Q: The target is a dinitrogenase iron-molybdenum cofactor biosynthesis domain-containing protein from Desulfurobacteriaceae.

Target sequence: MRIAVPVNEDNGLDSTICEHFGHAPYFAIIDVEGESINLSIFPNPAVEHAAGQIPRMLAEKGVNMIIASRMGEKAKLFFKQFGIEAVTGASGTLKDIISRITA

Starting antibody Fv, numbered sequentially along each chain: VH: EVQLLESGGGVVQPGGSLRLSCAASGFWIFFHEMNWVRQAPGRGLEWVSAIGALNGPTYYADSVKGRFTISRDNSKNTLYLQMNSLRAEDTAVYYCAKLHRVVKVMGNPVVNDYWGQGTLVTVSS VL: DIVMTQSPLSLPVTPGEPASISCRSSQSLLDSKGNNRLDWYLQKPGQSPQLLIYLASNRFSGVPDRFSGSGSGTDFTLKISRVEAEDVGVYYCMQDLQYPITFGQGTRLEIK

A: None of these antibodies has been made or tested; all structures and binding effects are predictions.

Q: What happens with heavy-chain F27L, R101Y, V102A and Y114F?

A: Predicted binding is reduced. In CDR-H1, Leu27 keeps the phenylalanine's contact with target Ala103 but loses Arg100. In CDR-H3, Tyr101 trades a hydrogen bond to the target's Gly34 backbone for contact with Glu35, while Ala102 and Phe114 behave much like their predecessors. No single mutation can be blamed.

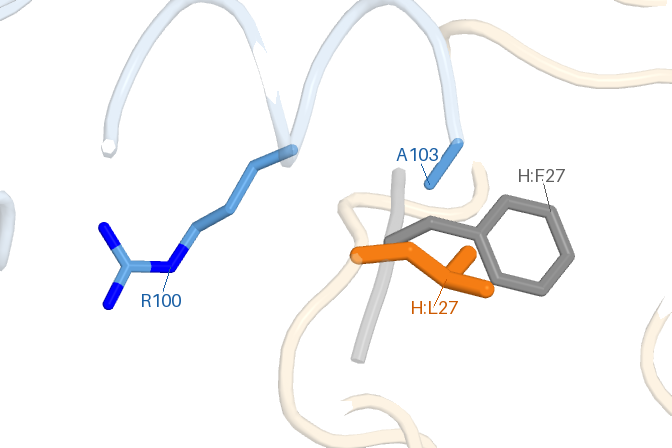
Heavy-chain F27L beside target Arg100 and Ala103, with the old side chain gray, the new one orange and target residues blue. Only one of the repeated predictions is pictured each time, with dashes for its possible hydrogen bonds; a bond that most other predictions lack is treated as absent in the text.

Q: What about heavy-chain F27Y, R101N and M106Y?

A: The predicted loss is large, and the complex cannot be modelled reliably. In the starting design, CDR-H3's Met106 lies against target Asn38 and Leu39 and forms a backbone hydrogen bond with Ile37. A rigid ring may fit that strand poorly, though the other mutations could contribute.

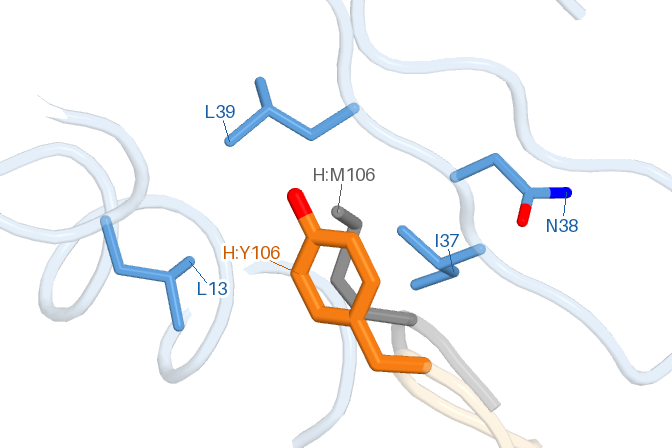
Heavy-chain M106Y with target Leu13, Ile37, Asn38 and Leu39.

Q: And heavy-chain L54I alone?

A: Predicted binding is essentially unchanged. This CDR-H2 leucine only grazes target Met1. Isoleucine sits more snugly against it, but rearranging a side chain of the same size apparently gains too little to keep.

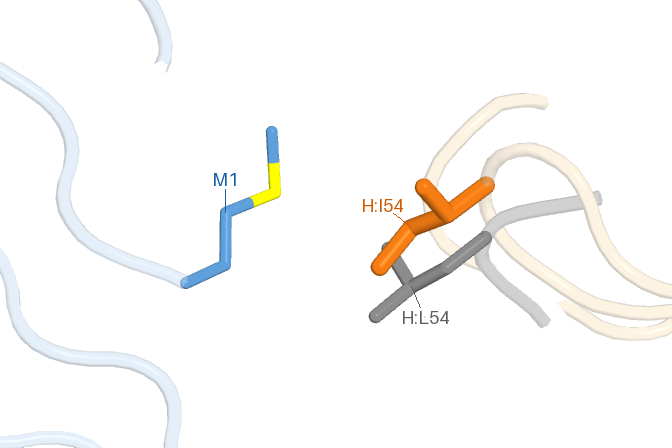
Heavy-chain L54I next to target Met1.

Q: How do heavy-chain F30K, V105A and Y114N fare?

A: They are predicted to destabilize the complex. Lys30 in CDR-H1 gains a salt bridge to target Glu85 but gives up Met1. Ala105 loses the valine's close fit against target Ile98 and Thr102, and Asn114 lets go of Ala103. The new charge pair probably cannot repay the lost nonpolar contact.

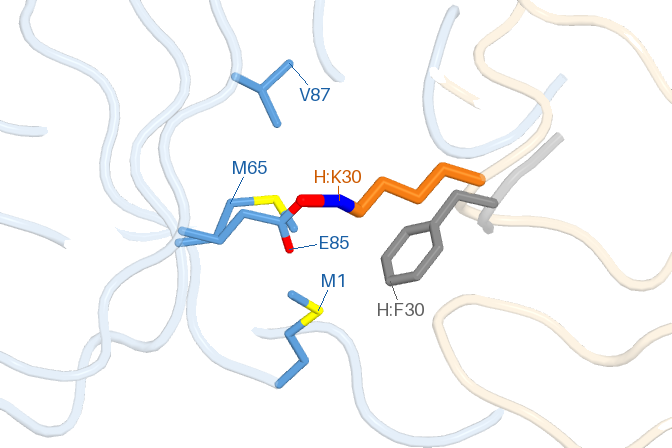
Heavy-chain F30K with target Met1, Met65, Glu85 and Val87.

Q: What comes of heavy-chain F27Y, L54I and Y114W?

A: There is no appreciable change in predicted binding, so the starting design remains the current lead. Tyr27 rests on target Arg100 and Ala103 as phenylalanine does, Ile54 skims Met1, and Trp114 swaps packing against Ala103 for a hydrogen bond to its backbone. Tyr27 thus seems an unlikely sole cause of the earlier large loss.

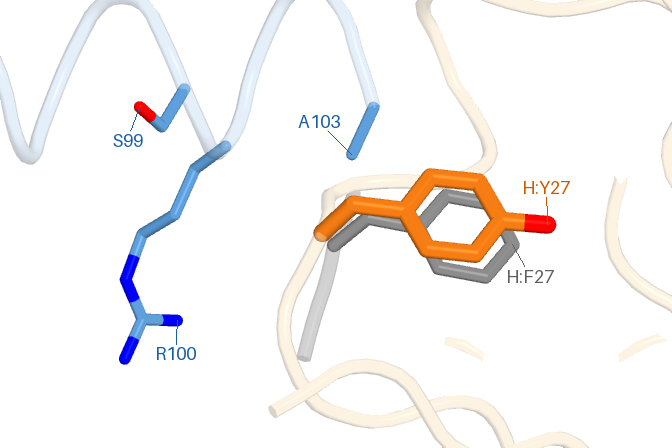
Heavy-chain F27Y near target Ser99, Arg100 and Ala103.

Q: Take heavy-chain F27W and V102F with light-chain K33L.

A: The result is a predicted loss, with the antibody's placement too uncertain to read new contacts. Leucine cannot make the salt bridge from Lys33 in CDR-L1 to target Glu35. That may matter, but so may the extra bulk at heavy-chain 27, beside target Arg100, and at heavy-chain 102, beside Glu35.

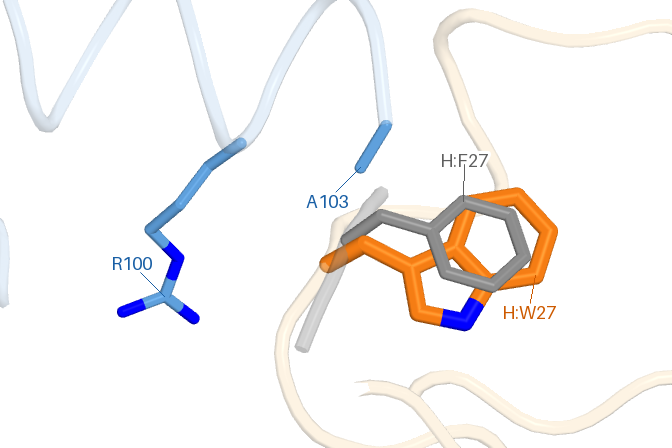
Heavy-chain F27W beside target Arg100 and Ala103.

Q: What does heavy-chain R101G do?

A: Predicted binding stays about level, and the mutation is not kept. Glycine loses the hydrogen bond to the target's Gly34 backbone and makes no lasting contact instead. That bond to a loop appears dispensable.

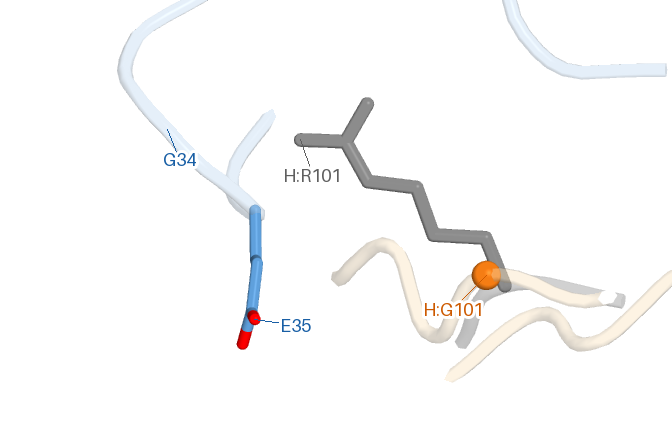
Heavy-chain R101G near target Gly34 and Glu35.

Q: And heavy-chain W28Q, V102R and V103G?

A: Predicted binding is sharply reduced, and no dependable arrangement emerges. In the current lead, CDR-H1's Trp28 lies against target Ile67, Ile97, Arg100 and Ile101, a largely hydrophobic surface that glutamine would cover poorly. Gly103 also removes the side chain touching target Ile37, while position 102 has only a marginal contact with Glu35 to lose.

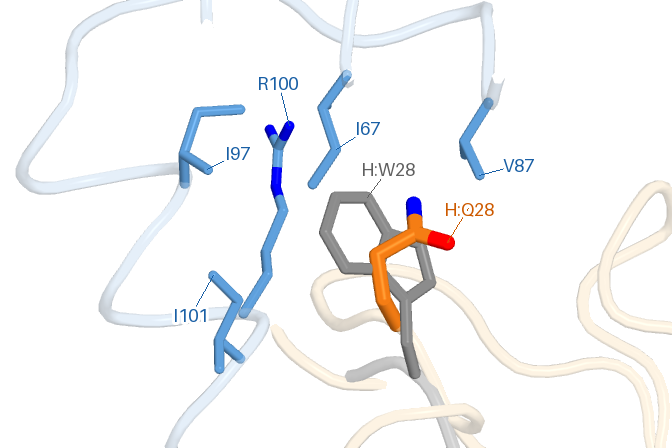
Heavy-chain W28Q among target Ile67, Val87, Ile97, Arg100 and Ile101.

Q: How about heavy-chain L54F, K104F and N112T?

A: Predicted binding is improved, and this mutant becomes the current lead. Phe54 makes fuller contact with target Met1. In CDR-H3, Phe104 retains the backbone hydrogen bonds to target Glu35 and Ile37 and lays its ring against Glu35, while Thr112 keeps the contact with Ala103. The added aromatic surface plausibly helps, though this mutant cannot divide the credit.

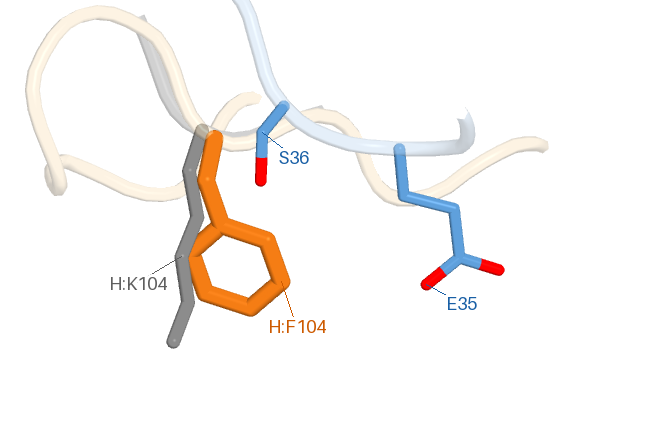
Heavy-chain K104F with target Glu35 and Ser36.

Q: What follows from heavy-chain F27L, F31A, N55G and V102R?

A: A predicted gain, and all four are carried forward. Leu27 loosens against target Arg100 and Ala103, and Ala31 keeps Ile101 but loses Ile3. Position 55 stays clear of the target, and Arg102 only brushes Glu35.

The additions come from neighbors: heavy-chain Trp28 reaches target Ala90, Phe30 reaches Val87, and His32 hydrogen-bonds to the Arg100 backbone. Smaller side chains may let CDR-H1 settle better. F27L and V102R also appear in earlier losing mutants, so a group's outcome need not hold for each member.

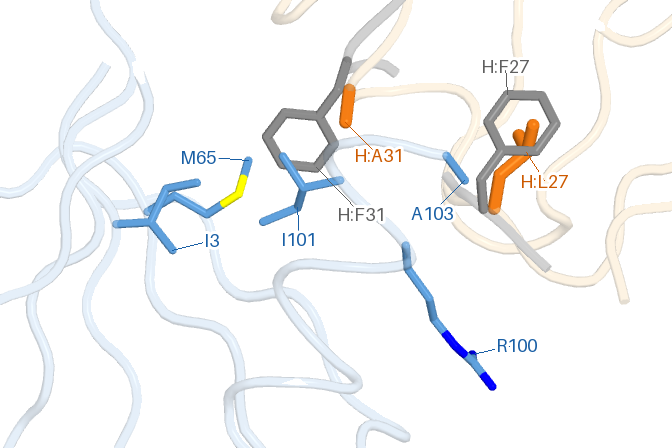
Heavy-chain F31A and F27L with target Ile3, Met65, Arg100, Ile101 and Ala103.

Q: What about heavy-chain H32M, R102S, V103P and M106Y?

A: These are predicted to destabilize the complex greatly, leaving no trustworthy structure. Methionine cannot reproduce His32's side-chain hydrogen bonding to the backbone at the target's C-terminus. Ser102 replaces a residue only loosely touching target Glu35, proline may distort CDR-H3 beside Thr102, and tyrosine again replaces the methionine against Leu39. Their separate costs are unknown.

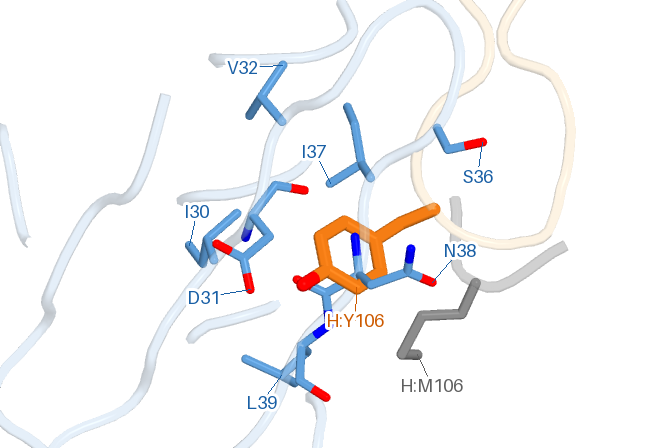
Heavy-chain M106Y, laid onto the earlier design's pose, near target Val32, Ser36, Ile37, Asn38 and Leu39.

Q: And the reversion, heavy-chain F54L?

A: Predicted binding falls steeply. In the current lead, Phe54 touches target Met1 and Ile3; leucine keeps Met1 and finds Met65 but misses Ile3. Heavy-chain His32 also loses its bond to target Arg100. The starting design manages with leucine, but there heavy-chain Phe31 covers Ile3. With Ala31 in place, that job seems to fall to Phe54.

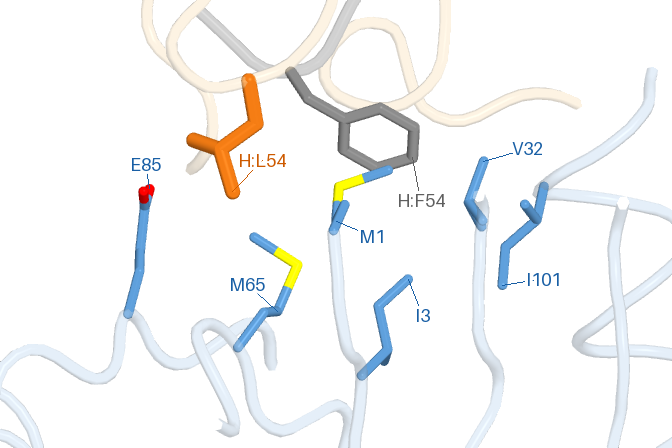
Heavy-chain F54L with target Met1, Ile3, Val32, Met65, Glu85 and Ile101.

Q: What does heavy-chain Y114H do?

A: It is predicted to stabilize the complex and joins the current lead. Histidine, at the base of CDR-H3, touches target Ala103 more lightly than tyrosine does, while heavy-chain Val103 gains contact with target Glu35. These small shifts do not clearly explain the result.

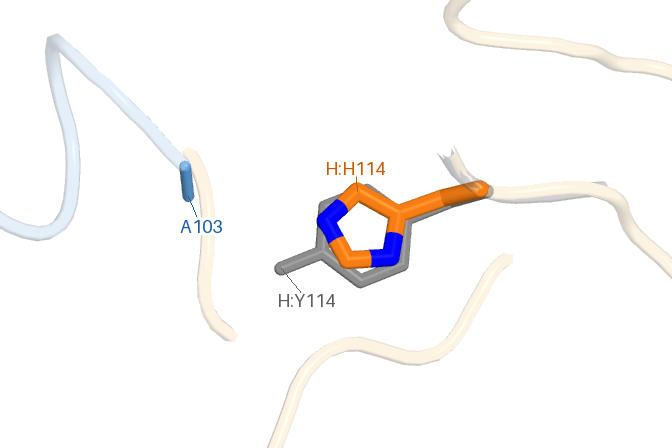
Heavy-chain Y114H beside target Ala103.

Q: How do heavy-chain W28E, M106N, V110H and T112S fare?

A: They bring a large predicted loss. Glu28 keeps the backbone hydrogen bond to target Arg100 and adds a salt bridge there, but abandons Ile67, Ala90 and Ile97. Asn106 keeps its backbone bond to target Ile37 but loses Leu13. His110 drops a faint contact with target Thr102, and Ser112 preserves threonine's contacts. Lost hydrophobic coverage is the likeliest cause.

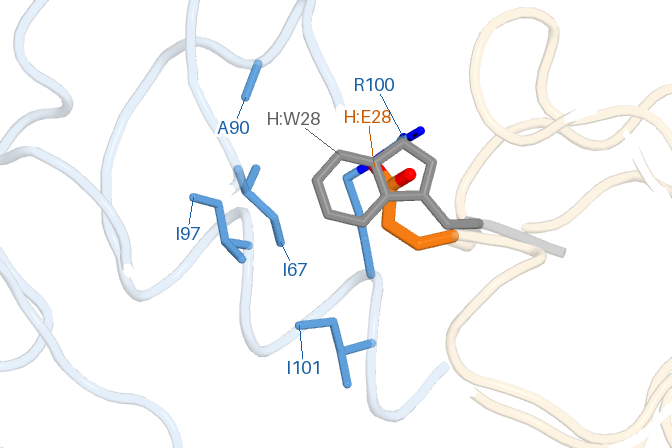
Heavy-chain W28E among target Ile67, Ala90, Ile97, Arg100 and Ile101.

Q: What happens with heavy-chain H100F, R101K and D113A?

A: Predicted binding is improved, making this the current lead. None of these new CDR-H3 residues holds on to the target, and Lys101 sheds arginine's glancing contacts with target Val32, Ile37 and Ile101. Heavy-chain Lys98 does gain a hydrogen bond to the target's Ala103 backbone, so the effect may be indirect, through the loop's shape.

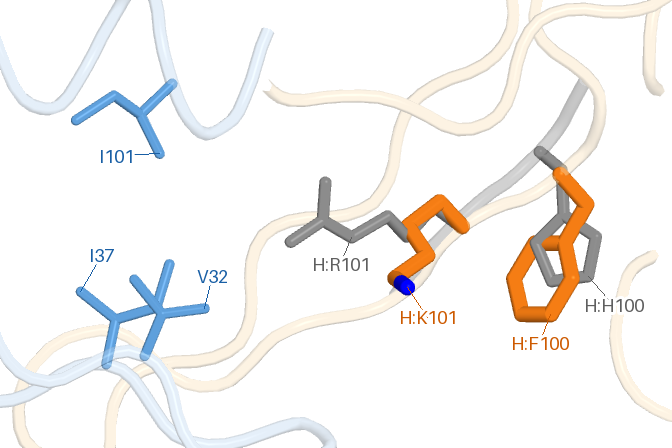
Heavy-chain R101K and H100F near target Val32, Ile37 and Ile101.

Q: And heavy-chain W28I, H32N, R102K and F104R?

A: Predicted binding is greatly reduced. Ile28 is hydrophobic, yet of tryptophan's target partners it keeps only Arg100, suggesting that size matters too. Asn32 still hydrogen-bonds to target Ile101 but loses the bond to Arg100 and histidine's packing against Ile101, Thr102 and Ala103. Lys102 lacks the salt bridge that Arg102 now makes with target Glu35, and Arg104 loses the ring's contact there. Any of these could contribute.

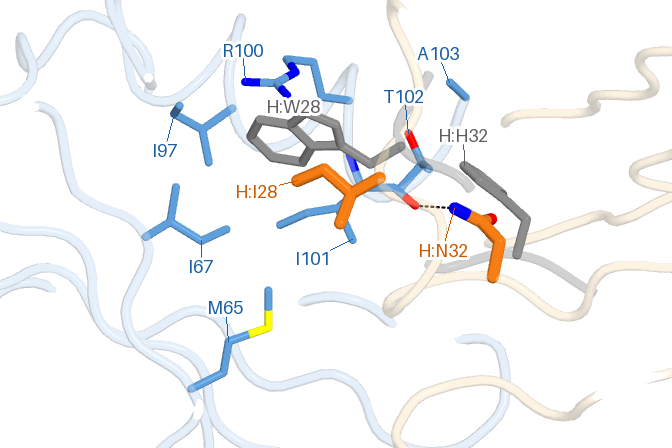
Heavy-chain W28I and H32N with target Met65, Ile67, Ile97, Arg100, Ile101, Thr102 and Ala103.

Q: What about heavy-chain F104S?

A: The outcome is a predicted loss. Serine preserves the backbone hydrogen bonds to target Glu35 and Ile37 but no longer lies against Glu35. Heavy-chain Val103 and Val105 also slip off target Ile37, despite new contacts near the target's C-terminus. The ring therefore seems to help seat this stretch of CDR-H3.

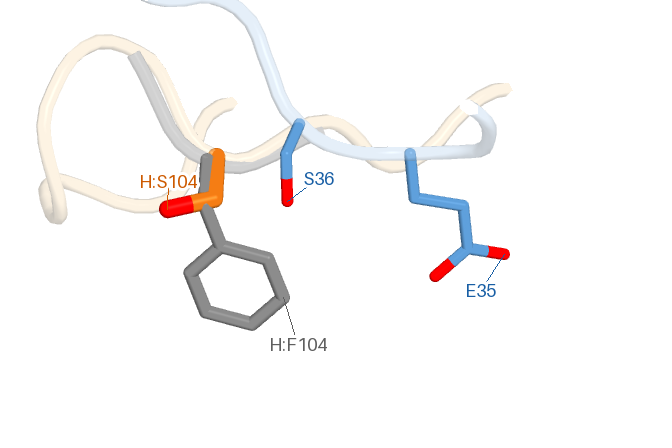
Heavy-chain F104S beside target Glu35 and Ser36.

Q: Which design is best overall?

A: The current lead, whose predicted binding is greatly improved over the start, with a confidently modelled interface. It carries heavy-chain F27L, F31A, L54F, N55G, H100F, R101K, V102R, K104F, N112T, D113A and Y114H, and the original light chain.

Its sequence is: VH: EVQLLESGGGVVQPGGSLRLSCAASGLWIFAHEMNWVRQAPGRGLEWVSAIGAFGGPTYYADSVKGRFTISRDNSKNTLYLQMNSLRAEDTAVYYCAKLFKRVFVMGNPVVTAHWGQGTLVTVSS VL: DIVMTQSPLSLPVTPGEPASISCRSSQSLLDSKGNNRLDWYLQKPGQSPQLLIYLASNRFSGVPDRFSGSGSGTDFTLKISRVEAEDVGVYYCMQDLQYPITFGQGTRLEIK

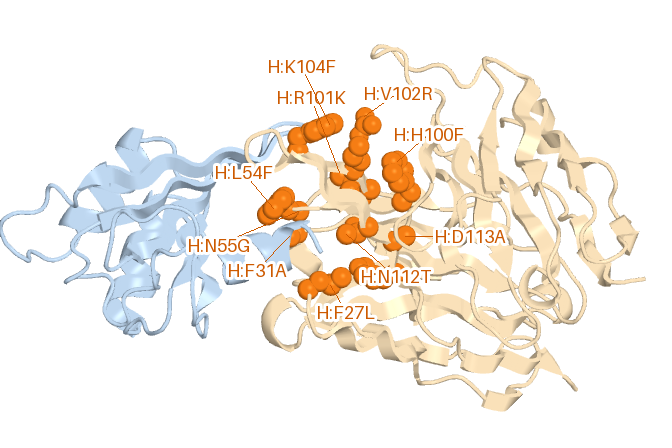
The whole final complex, with the target pale blue, the antibody pale orange and side chains that differ from the start as orange spheres.

Q: What does this target want from a binder?

A: The predictions favor broad hydrophobic coverage of its C-terminal helix and nearby strands. That means heavy-chain Trp28 against target Ile67, Ala90, Ile97, Arg100 and Ile101, Phe30 against Met65 and Val87, and Phe54, paired with a small residue at 31, against Met1, Ile3 and Val32. Heavy-chain His32, Lys98 and Thr112 supply hydrogen bonds to the backbone at the target's C-terminus.

Along target Glu35 to Leu39, they favor backbone pairing through heavy-chain 104 and 106, with an aromatic ring at 104, flexible methionine at 106 and nonpolar valines at 103 and 105. Heavy-chain Arg102 and light-chain Lys33 balance the charge of target Glu35. Heavy-chain 27, 101 and 114 look more permissive.

They argue against shrinking heavy-chain Phe54 or Phe104 in this design, and against trading hydrophobic contact for a salt bridge. Heavy-chain Trp28, His32 and Met106 seem best left alone: every mutant replacing one shows a large predicted loss, though always alongside other mutations.